Side-chain changes in a minibinder for a bacterial Hsp90 activator homologue

The target is a bacterial Activator of Hsp90 ATPase homologue 1/2-like C-terminal domain-containing protein.

Target sequence: MDNKQIEGNIFVPAHIDDVWRAWTTESGLRSFLAPECLMVPEPNGPFEIYFRPDAPLGERGSEGCRVMAVMPHDLLSFSWNFPPSLPHIRLQKTQVSLRFVPEGQGTRLYFLQTGWANDPDWDQGYAYFREEWLETSLPRLQYRFTHGPIDWNNPPDKQQLKSLAQ

Starting minibinder sequence: MTLKEYVELLRIAYRLVRKHDGKSSTATYRDEEKGISLRADFDKDLVTISYKGDSFQVYFLNLSPLISQLELR

Here is the predicted structure of the unmutated complex.
Amino acid sequence: MDNKQIEGNIFVPAHIDDVWRAWTTESGLRSFLAPECLMVPEPNGPFEIYFRPDAPLGERGSEGCRVMAVMPHDLLSFSWNFPPSLPHIRLQKTQVSLRFVPEGQGTRLYFLQTGWANDPDWDQGYAYFREEWLETSLPRLQYRFTHGPIDWNNPPDKQQLKSLAQ
Amino acid sequence: MTLKEYVELLRIAYRLVRKHDGKSSTATYRDEEKGISLRADFDKDLVTISYKGDSFQVYFLNLSPLISQLELR
């Protein structure tokens, strides 16, 4: 119960250098994760993903999240907070680690999110992020490397993402 | 670098920071046989970890959370 985690992995049909850049540059992040961001790939650099860049300041996405560790082409770790729709825990943070492993001509990406408190608001956030990461954000990375950068005016729908799941 | 190696390097860094006597602005650890070199900067609260020619940096406050998370695997 108190060791709850979100864990998954996906195959990305792209060289590890390209998958790494997708996570560690602002243009890379904009190509699959969100329309806008502020990211510096250094310890304590910002890792702010703006899912709703037109929303008021502080309500755009992951404001206040930061990079925790960077091992080039190997490991990226960052803090991750909760959406504005969960105002009681909005400022609380979990931690995410991504591991990048070559696999054939592509990359196996391992996702791990931990740091979950045990109460009803956090349970709601856990359920939200388990679905969001595993069924939307990670499949969008796969989509980006099979169909090109996401057009945020016409993002892939759930059925398109599901067909890419491998 | 394997996850096991990464966790071991972080643990060495954590011990280096915890053992510091507060008198100098730096502390170092070296194991030439394993290719490990660490330098903790107590003015910046930042440790540089070098292993077999690669290096990375971690702020002191992130050592324990990273160790705790990654050793679960």

All structures, and all verdicts on whether a change strengthens, weakens or maintains binding, come from computation rather than measurement.

Round 1 puts phenylalanine in place of the binder's Pro65, a second-helix residue whose backbone hydrogen-bonds to target Gln95. The change is predicted to be very harmful and is dropped. No reliable binding arrangement emerges, perhaps because the large ring cannot fit where the helix meets the target.

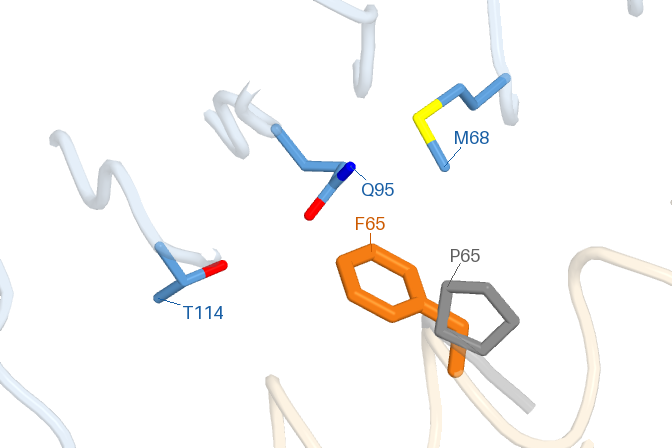
Phenylalanine in place of Pro65 near target Met68, Gln95 and Thr114, with the old side chain gray, the new one orange and target residues blue. The close-ups each come from a single predicted structure, whose polar contacts are dashed; the discussion ignores those that don't recur across predictions.

Round 2 tries isoleucine in place of Ser55, which grazes target Met71 from the fourth strand, and aspartate in place of Asn62, which rests on target Met68 from the second helix. The pair is predicted to be helpful, giving a new best design so far. Asp62 keeps the Met68 contact and adds a salt bridge to target Arg66, while Ile55 makes no lasting contact. The charge pairing is a plausible cause, although neither change is tested alone.

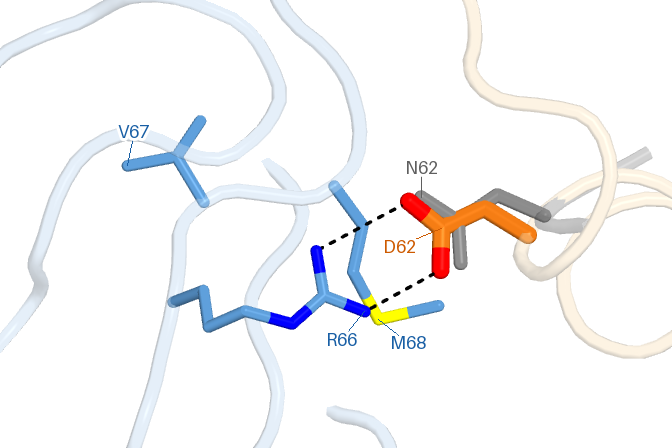
Aspartate in place of Asn62, with target Arg66, Val67 and Met68.

Round 3 places glutamine at the first helix's Leu3, which lies against target Arg99, and isoleucine at the fourth strand's Val58, which brushes target Met68. Predicted to be strongly harmful, both are discarded. The new residues make much the same contacts, but binder Leu66 loses its packing on target Met68 and Ala69. Either change might have disturbed this nonpolar fit.

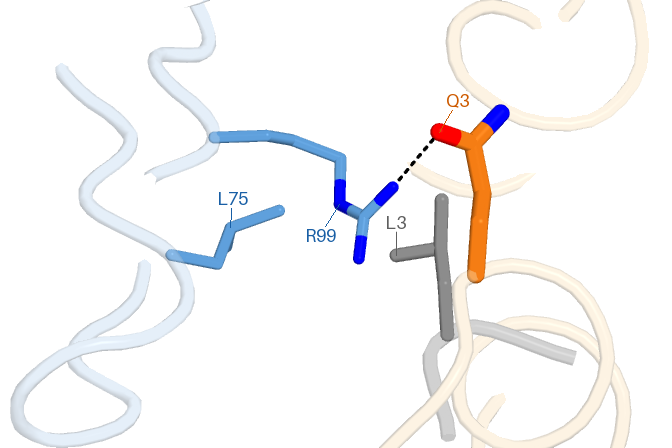
Glutamine in place of Leu3, with target Leu75 and Arg99.

Round 4 introduces lysine in place of Met1, valine in place of Tyr59 and asparagine in place of Asp62. The methionine touches target Met71, the fourth-strand tyrosine covers target Pro43 and Asn44, and the aspartate meets target Arg66 and Met68. The combination is predicted to be severely harmful and is rejected. The binder has no dependable placement. Since the starting design docks with Asn62, the other two changes are likelier causes.

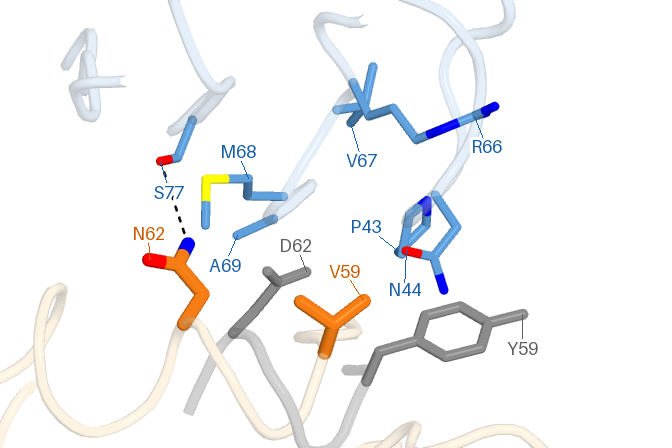
Asparagine in place of Asp62 and valine in place of Tyr59, with target residues including Pro43, Asn44, Arg66 and Met68.

Round 5 has isoleucine in place of Leu3, tryptophan in place of the fourth strand's Phe56 and methionine in place of the second helix's Leu70. The old residues lie on target Arg99, Met71 and Leu75, respectively. The set is predicted to be very harmful and is not kept. The binder docks differently, with Ile3 against target Ser97, Leu98, Arg99, Tyr110 and Leu112, Trp56 still on Met71, and Met70 disengaged. All three replacements are hydrophobic, so shape may be the difficulty.

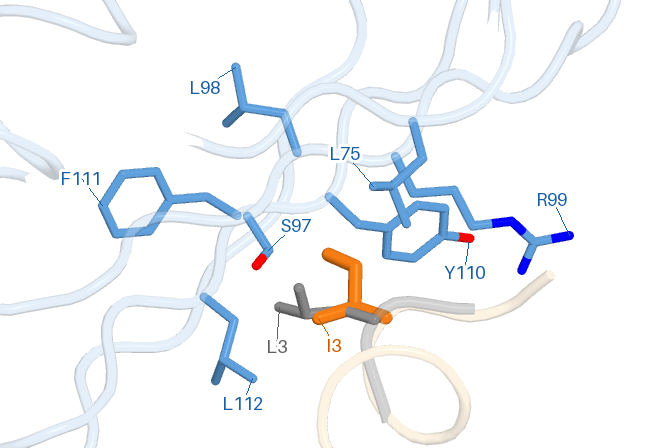
Isoleucine in place of Leu3 near target Ser97, Arg99, Tyr110 and Leu112, with the old binder laid onto the new pose.

Round 6 tests methionine in place of Glu8 in the first helix, with serine in place of Thr26 and glycine in place of Ala27 in the first strand. None of these positions holds a contact with the target. The changes are predicted to be harmless, and the best design so far stands. The new residues also stay off the interface, and binder Phe56 loses its packing on target Met71 at no apparent cost.

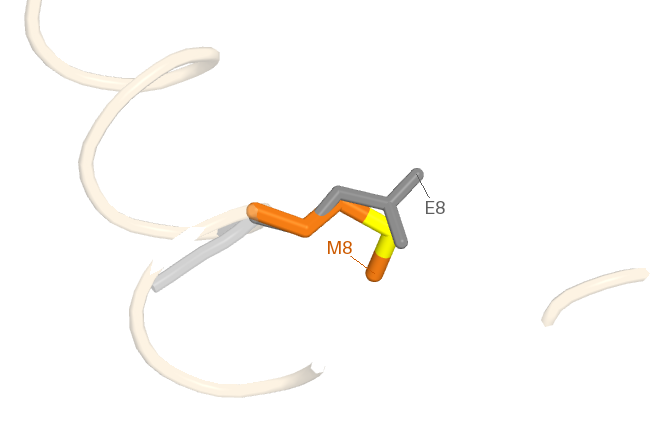
Methionine in place of Glu8, with no target residue close enough to draw.

Round 7 puts tyrosine in place of Gln57, a fourth-strand residue that just reaches target Pro43. This single change is predicted to be helpful and is carried forward. Tyr57 also touches Pro43 only lightly, so the contacts do not explain the gain. Tyrosine's preference for strands may steady this part of the binder.

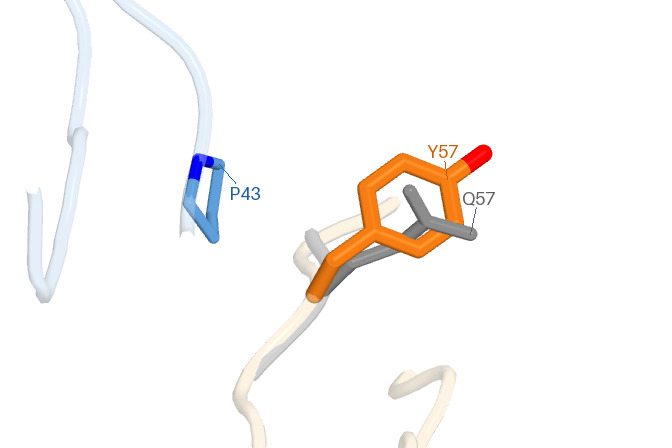
Tyrosine in place of Gln57, with target Pro43.

Round 8 tries asparagine in place of Tyr59, whose ring lies on target Pro43 and Asn44. The change is predicted to be highly harmful and is discarded. Asn59 only skims target Pro43 and Met68. Binder Leu46, Asp54 and Phe56 gain packing, but second-helix contacts with target Gln95, Ala69 and Leu75 are lost. The broad ring probably seats the binder in a way that neither asparagine nor the valine of round 4 can.

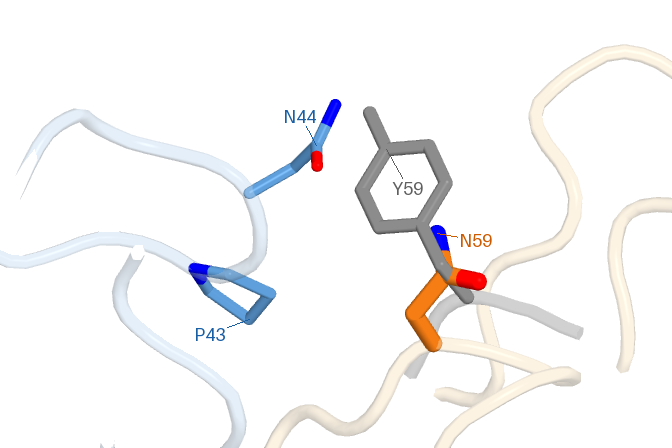
Asparagine in place of Tyr59, with target Pro43 and Asn44.

Round 9 combines valine in place of Leu46, in the third strand, with glutamine in place of the terminal Arg73. Neither old residue has a stable target contact at this stage. The pair is predicted to be very helpful, and both enter the best design so far. Val46 packs against target Pro43, while Gln73 hydrogen-bonds to target Gln5 and rests on Leu112. Binder Met1 gains backbone hydrogen bonds with target Asp74 and Arg99, and binder Tyr6 bonds to Asp74, although some second-helix contacts disappear. The binder seems to settle more favorably overall, and the credit cannot be divided between the changes.

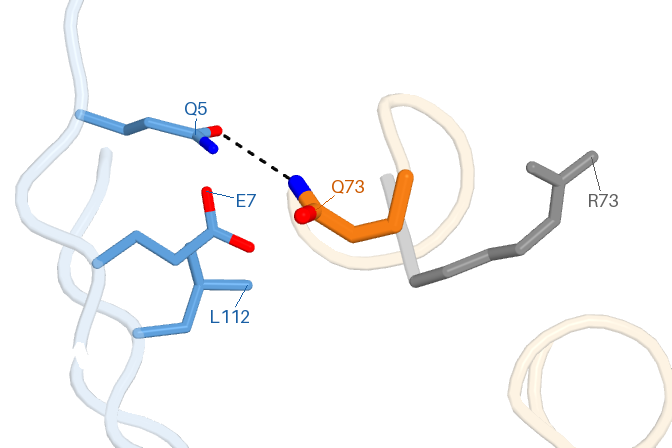
Glutamine in place of Arg73, with target Gln5, Glu7 and Leu112.

Round 10 uses aspartate in place of Leu3, which leans on target Arg99, and methionine in place of Leu72, a second-helix residue with no lasting contact. Together they are predicted to be severely harmful, and neither is retained. No trustworthy complex results. Aspartate could in principle pair with the arginine, but the leucine may be needed to cover that side chain's nonpolar stem. A role for Met72 cannot be excluded.

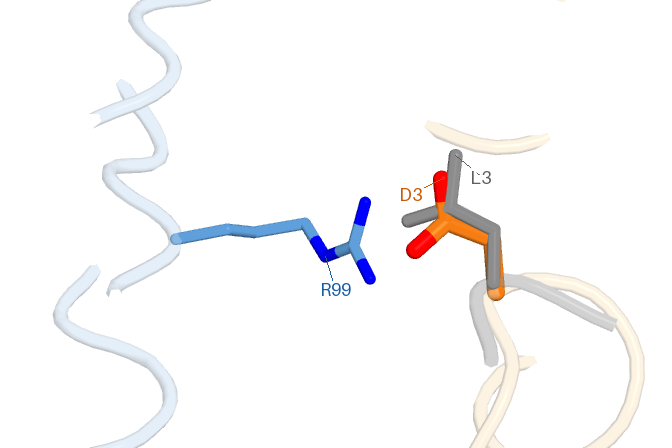
Aspartate in place of Leu3 near target Arg99, with the variant laid onto the earlier design's pose.

Round 11 tests glutamine in place of Met1 and tyrosine in place of Phe56. The methionine packs against target Met71 and bonds through the backbone with Asp74 and Arg99, and the phenylalanine covers target Ala69, Val70 and Met71. The pair is predicted to be very harmful and is set aside. Gln1 only grazes target Asp74. Tyr56 hydrogen-bonds to Asp74 and keeps Met71 but leaves Ala69 and Val70, while binder Asp54 comes close to the like-charged Asp74. Lost packing and repulsion probably outweigh the new bond.

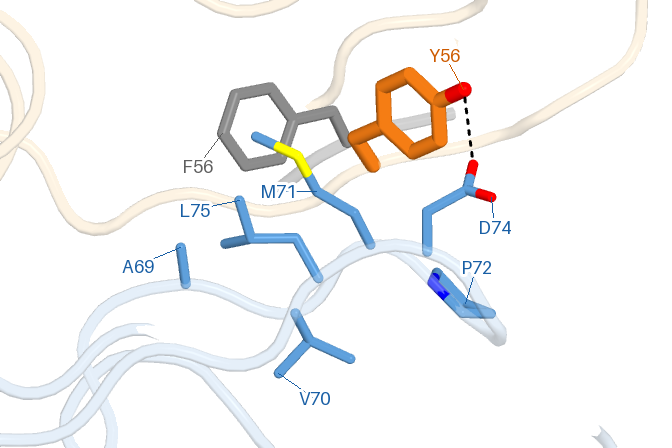
Tyrosine in place of Phe56, with target residues including Ala69, Val70, Met71 and Asp74.

Round 12 brings lysine in place of Asp54, leucine in place of Phe56 and threonine in place of Pro65. The fourth-strand aspartate touches target Met71, the phenylalanine spans target Ala69 to Met71, and the proline now rests on target Gln95. The three are predicted to be helpful together and join the best design so far. Lys54 keeps Met71 and forms a salt bridge with target Asp74, Leu56 stays on Met71, and Thr65 stays on Gln95. Binder Met1, Leu3 and Tyr6 gain packing on target Leu75, Leu112 and Ala69, respectively, although Tyr6 loses its bond to Asp74. The charge reversal is an appealing explanation, but it is not isolated.

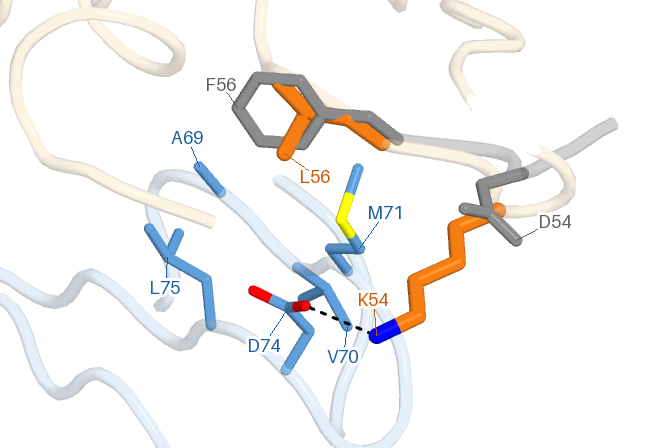
Leucine in place of Phe56 and lysine in place of Asp54, with target residues including Met71, Asp74 and Leu75.

Round 13 puts valine in place of Leu3, now against target Arg99 and Leu112. It also has threonine in place of Ser24 and glutamate in place of Lys52, loop residues without regular target contact. The set is predicted to be harmless but is not adopted. Val3 keeps Arg99 and gives up Leu112, suggesting that the latter contact is dispensable. The loop positions remain unengaged.

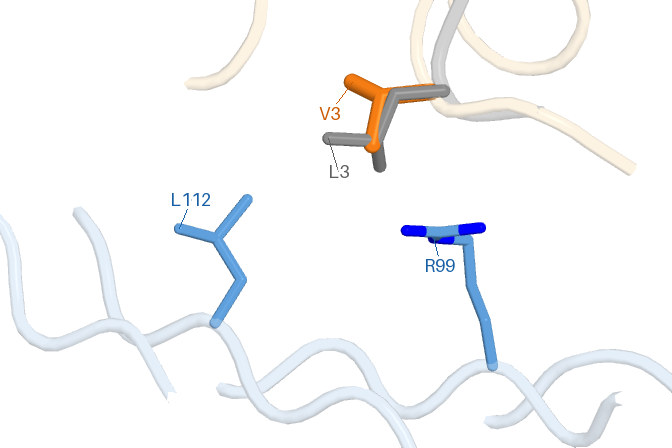
Valine in place of Leu3, with target Arg99 and Leu112.

Round 14 tries glycine in place of the loop residue Glu32, with glutamate in place of Gly35 and isoleucine in place of Leu38 in the second strand. All lie outside the interface. Predicted to be harmless, they leave the best design so far as it is. The replacements form no stable target contacts, which probably explains the tolerance.

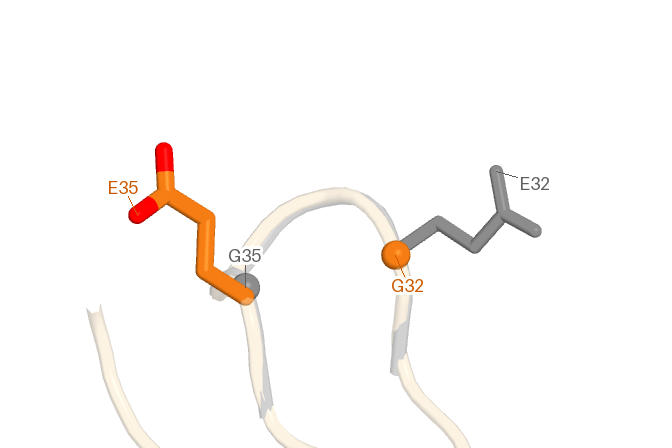
Glycine in place of Glu32 and glutamate in place of Gly35, with no target residue within drawing range.

Round 15 tests alanine in place of Ser25, a loop residue that does not engage the target. This is predicted to be harmless and is not taken up. Alanine makes no contact either, and the hydroxyl appears unnecessary.

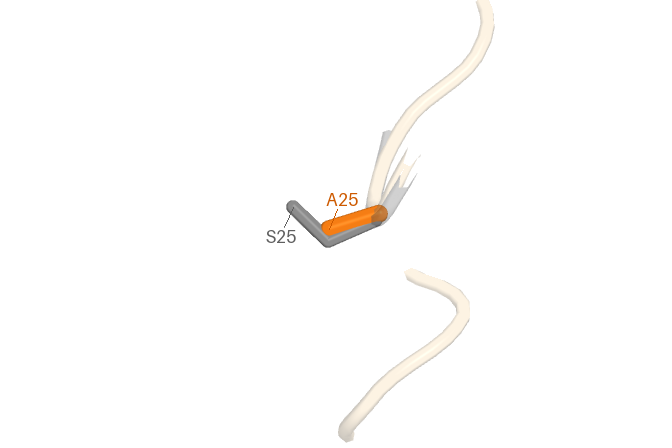
Alanine in place of Ser25, with no target residue near enough to show.

Round 16 has glutamine in place of Arg18, a first-helix residue with no sustained target contact. Removing the charge is predicted to be harmless, and the arginine stays. Gln18 is likewise off the interface, where charge presumably matters little.

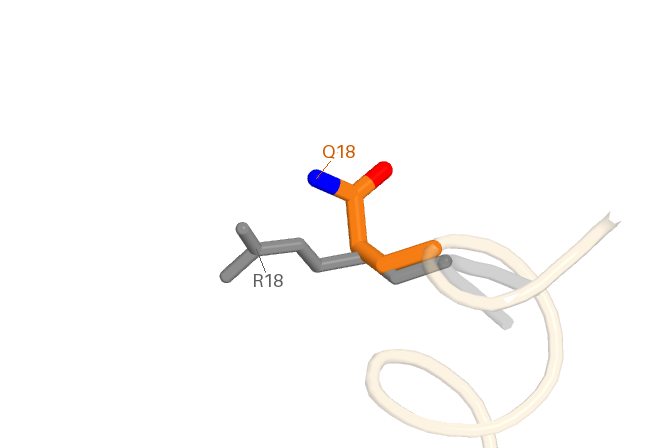
Glutamine in place of Arg18, with no target residue close enough to appear.

Round 17 pairs valine in place of Leu3, which touches target Arg99 and Leu112, with alanine in place of Ser64, an unengaged second-helix residue. The pair is predicted to be harmless and is not carried forward. Val3 again keeps only Arg99, Ala64 stays clear, and binder Leu72 gains a backbone hydrogen bond with target Asn3. A smaller nonpolar residue seems sufficient at position 3.

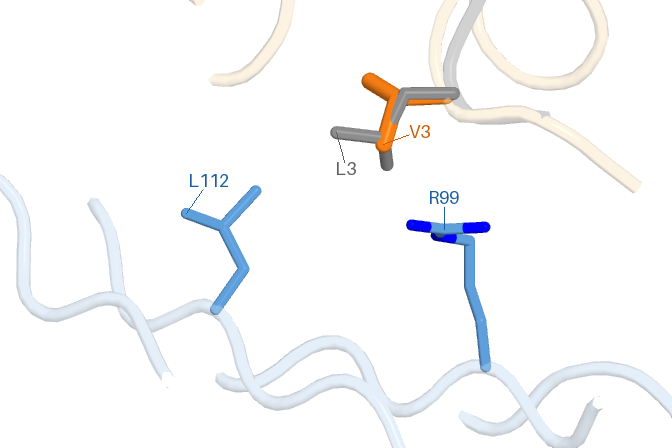
Valine in place of Leu3, beside target Arg99 and Leu112.

The best design overall is that of round 12, predicted to bind far better than the start and with a confidently modelled interface. It carries Val46, Lys54, Ile55, Leu56, Tyr57, Asp62, Thr65 and Gln73.

Final sequence: MTLKEYVELLRIAYRLVRKHDGKSSTATYRDEEKGISLRADFDKDVVTISYKGKILYVYFLDLSTLISQLELQ

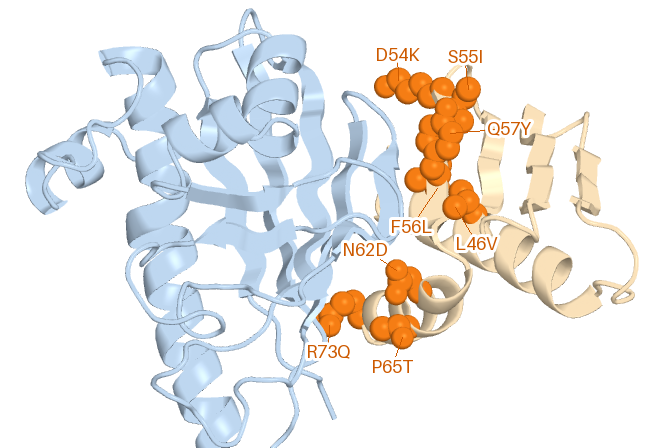
The final complex, with the target pale blue, the binder pale orange and side chains that differ from the start as orange spheres.

The predictions favor a binder that lays its fourth strand along the target's Met68 to Met71, with backbone hydrogen bonds from binder Tyr57 to target Val70 and from binder Tyr59 to target Met68. Both tyrosines are supported by single changes, and in the final model they join binder Val46 around target Pro43. Nonpolar binder residues cover the neighboring surface: Met1 and Leu56 on target Met71, Tyr6 on Ala69 and Leu75, Leu66 on Met68, and leucine or valine at position 3 on Arg99.

Polar residues complete the modelled interface, with binder Lys54 opposite target Asp74, Thr65 and Gln69 on target Gln95, and Gln73 bonded to target Gln5. Binder Asp62 rests on target Met68, although its salt bridge to Arg66 is absent from the final model.

The predictions most clearly disfavor a small polar replacement for binder Tyr59 and a bulky ring at position 65. Less certainly, because these appear only in combinations, they disfavor polar residues at positions 1 and 3, isoleucine at 3, and tyrosine or tryptophan at 56. Changes away from the interface are mostly predicted to be harmless and offer little on their own.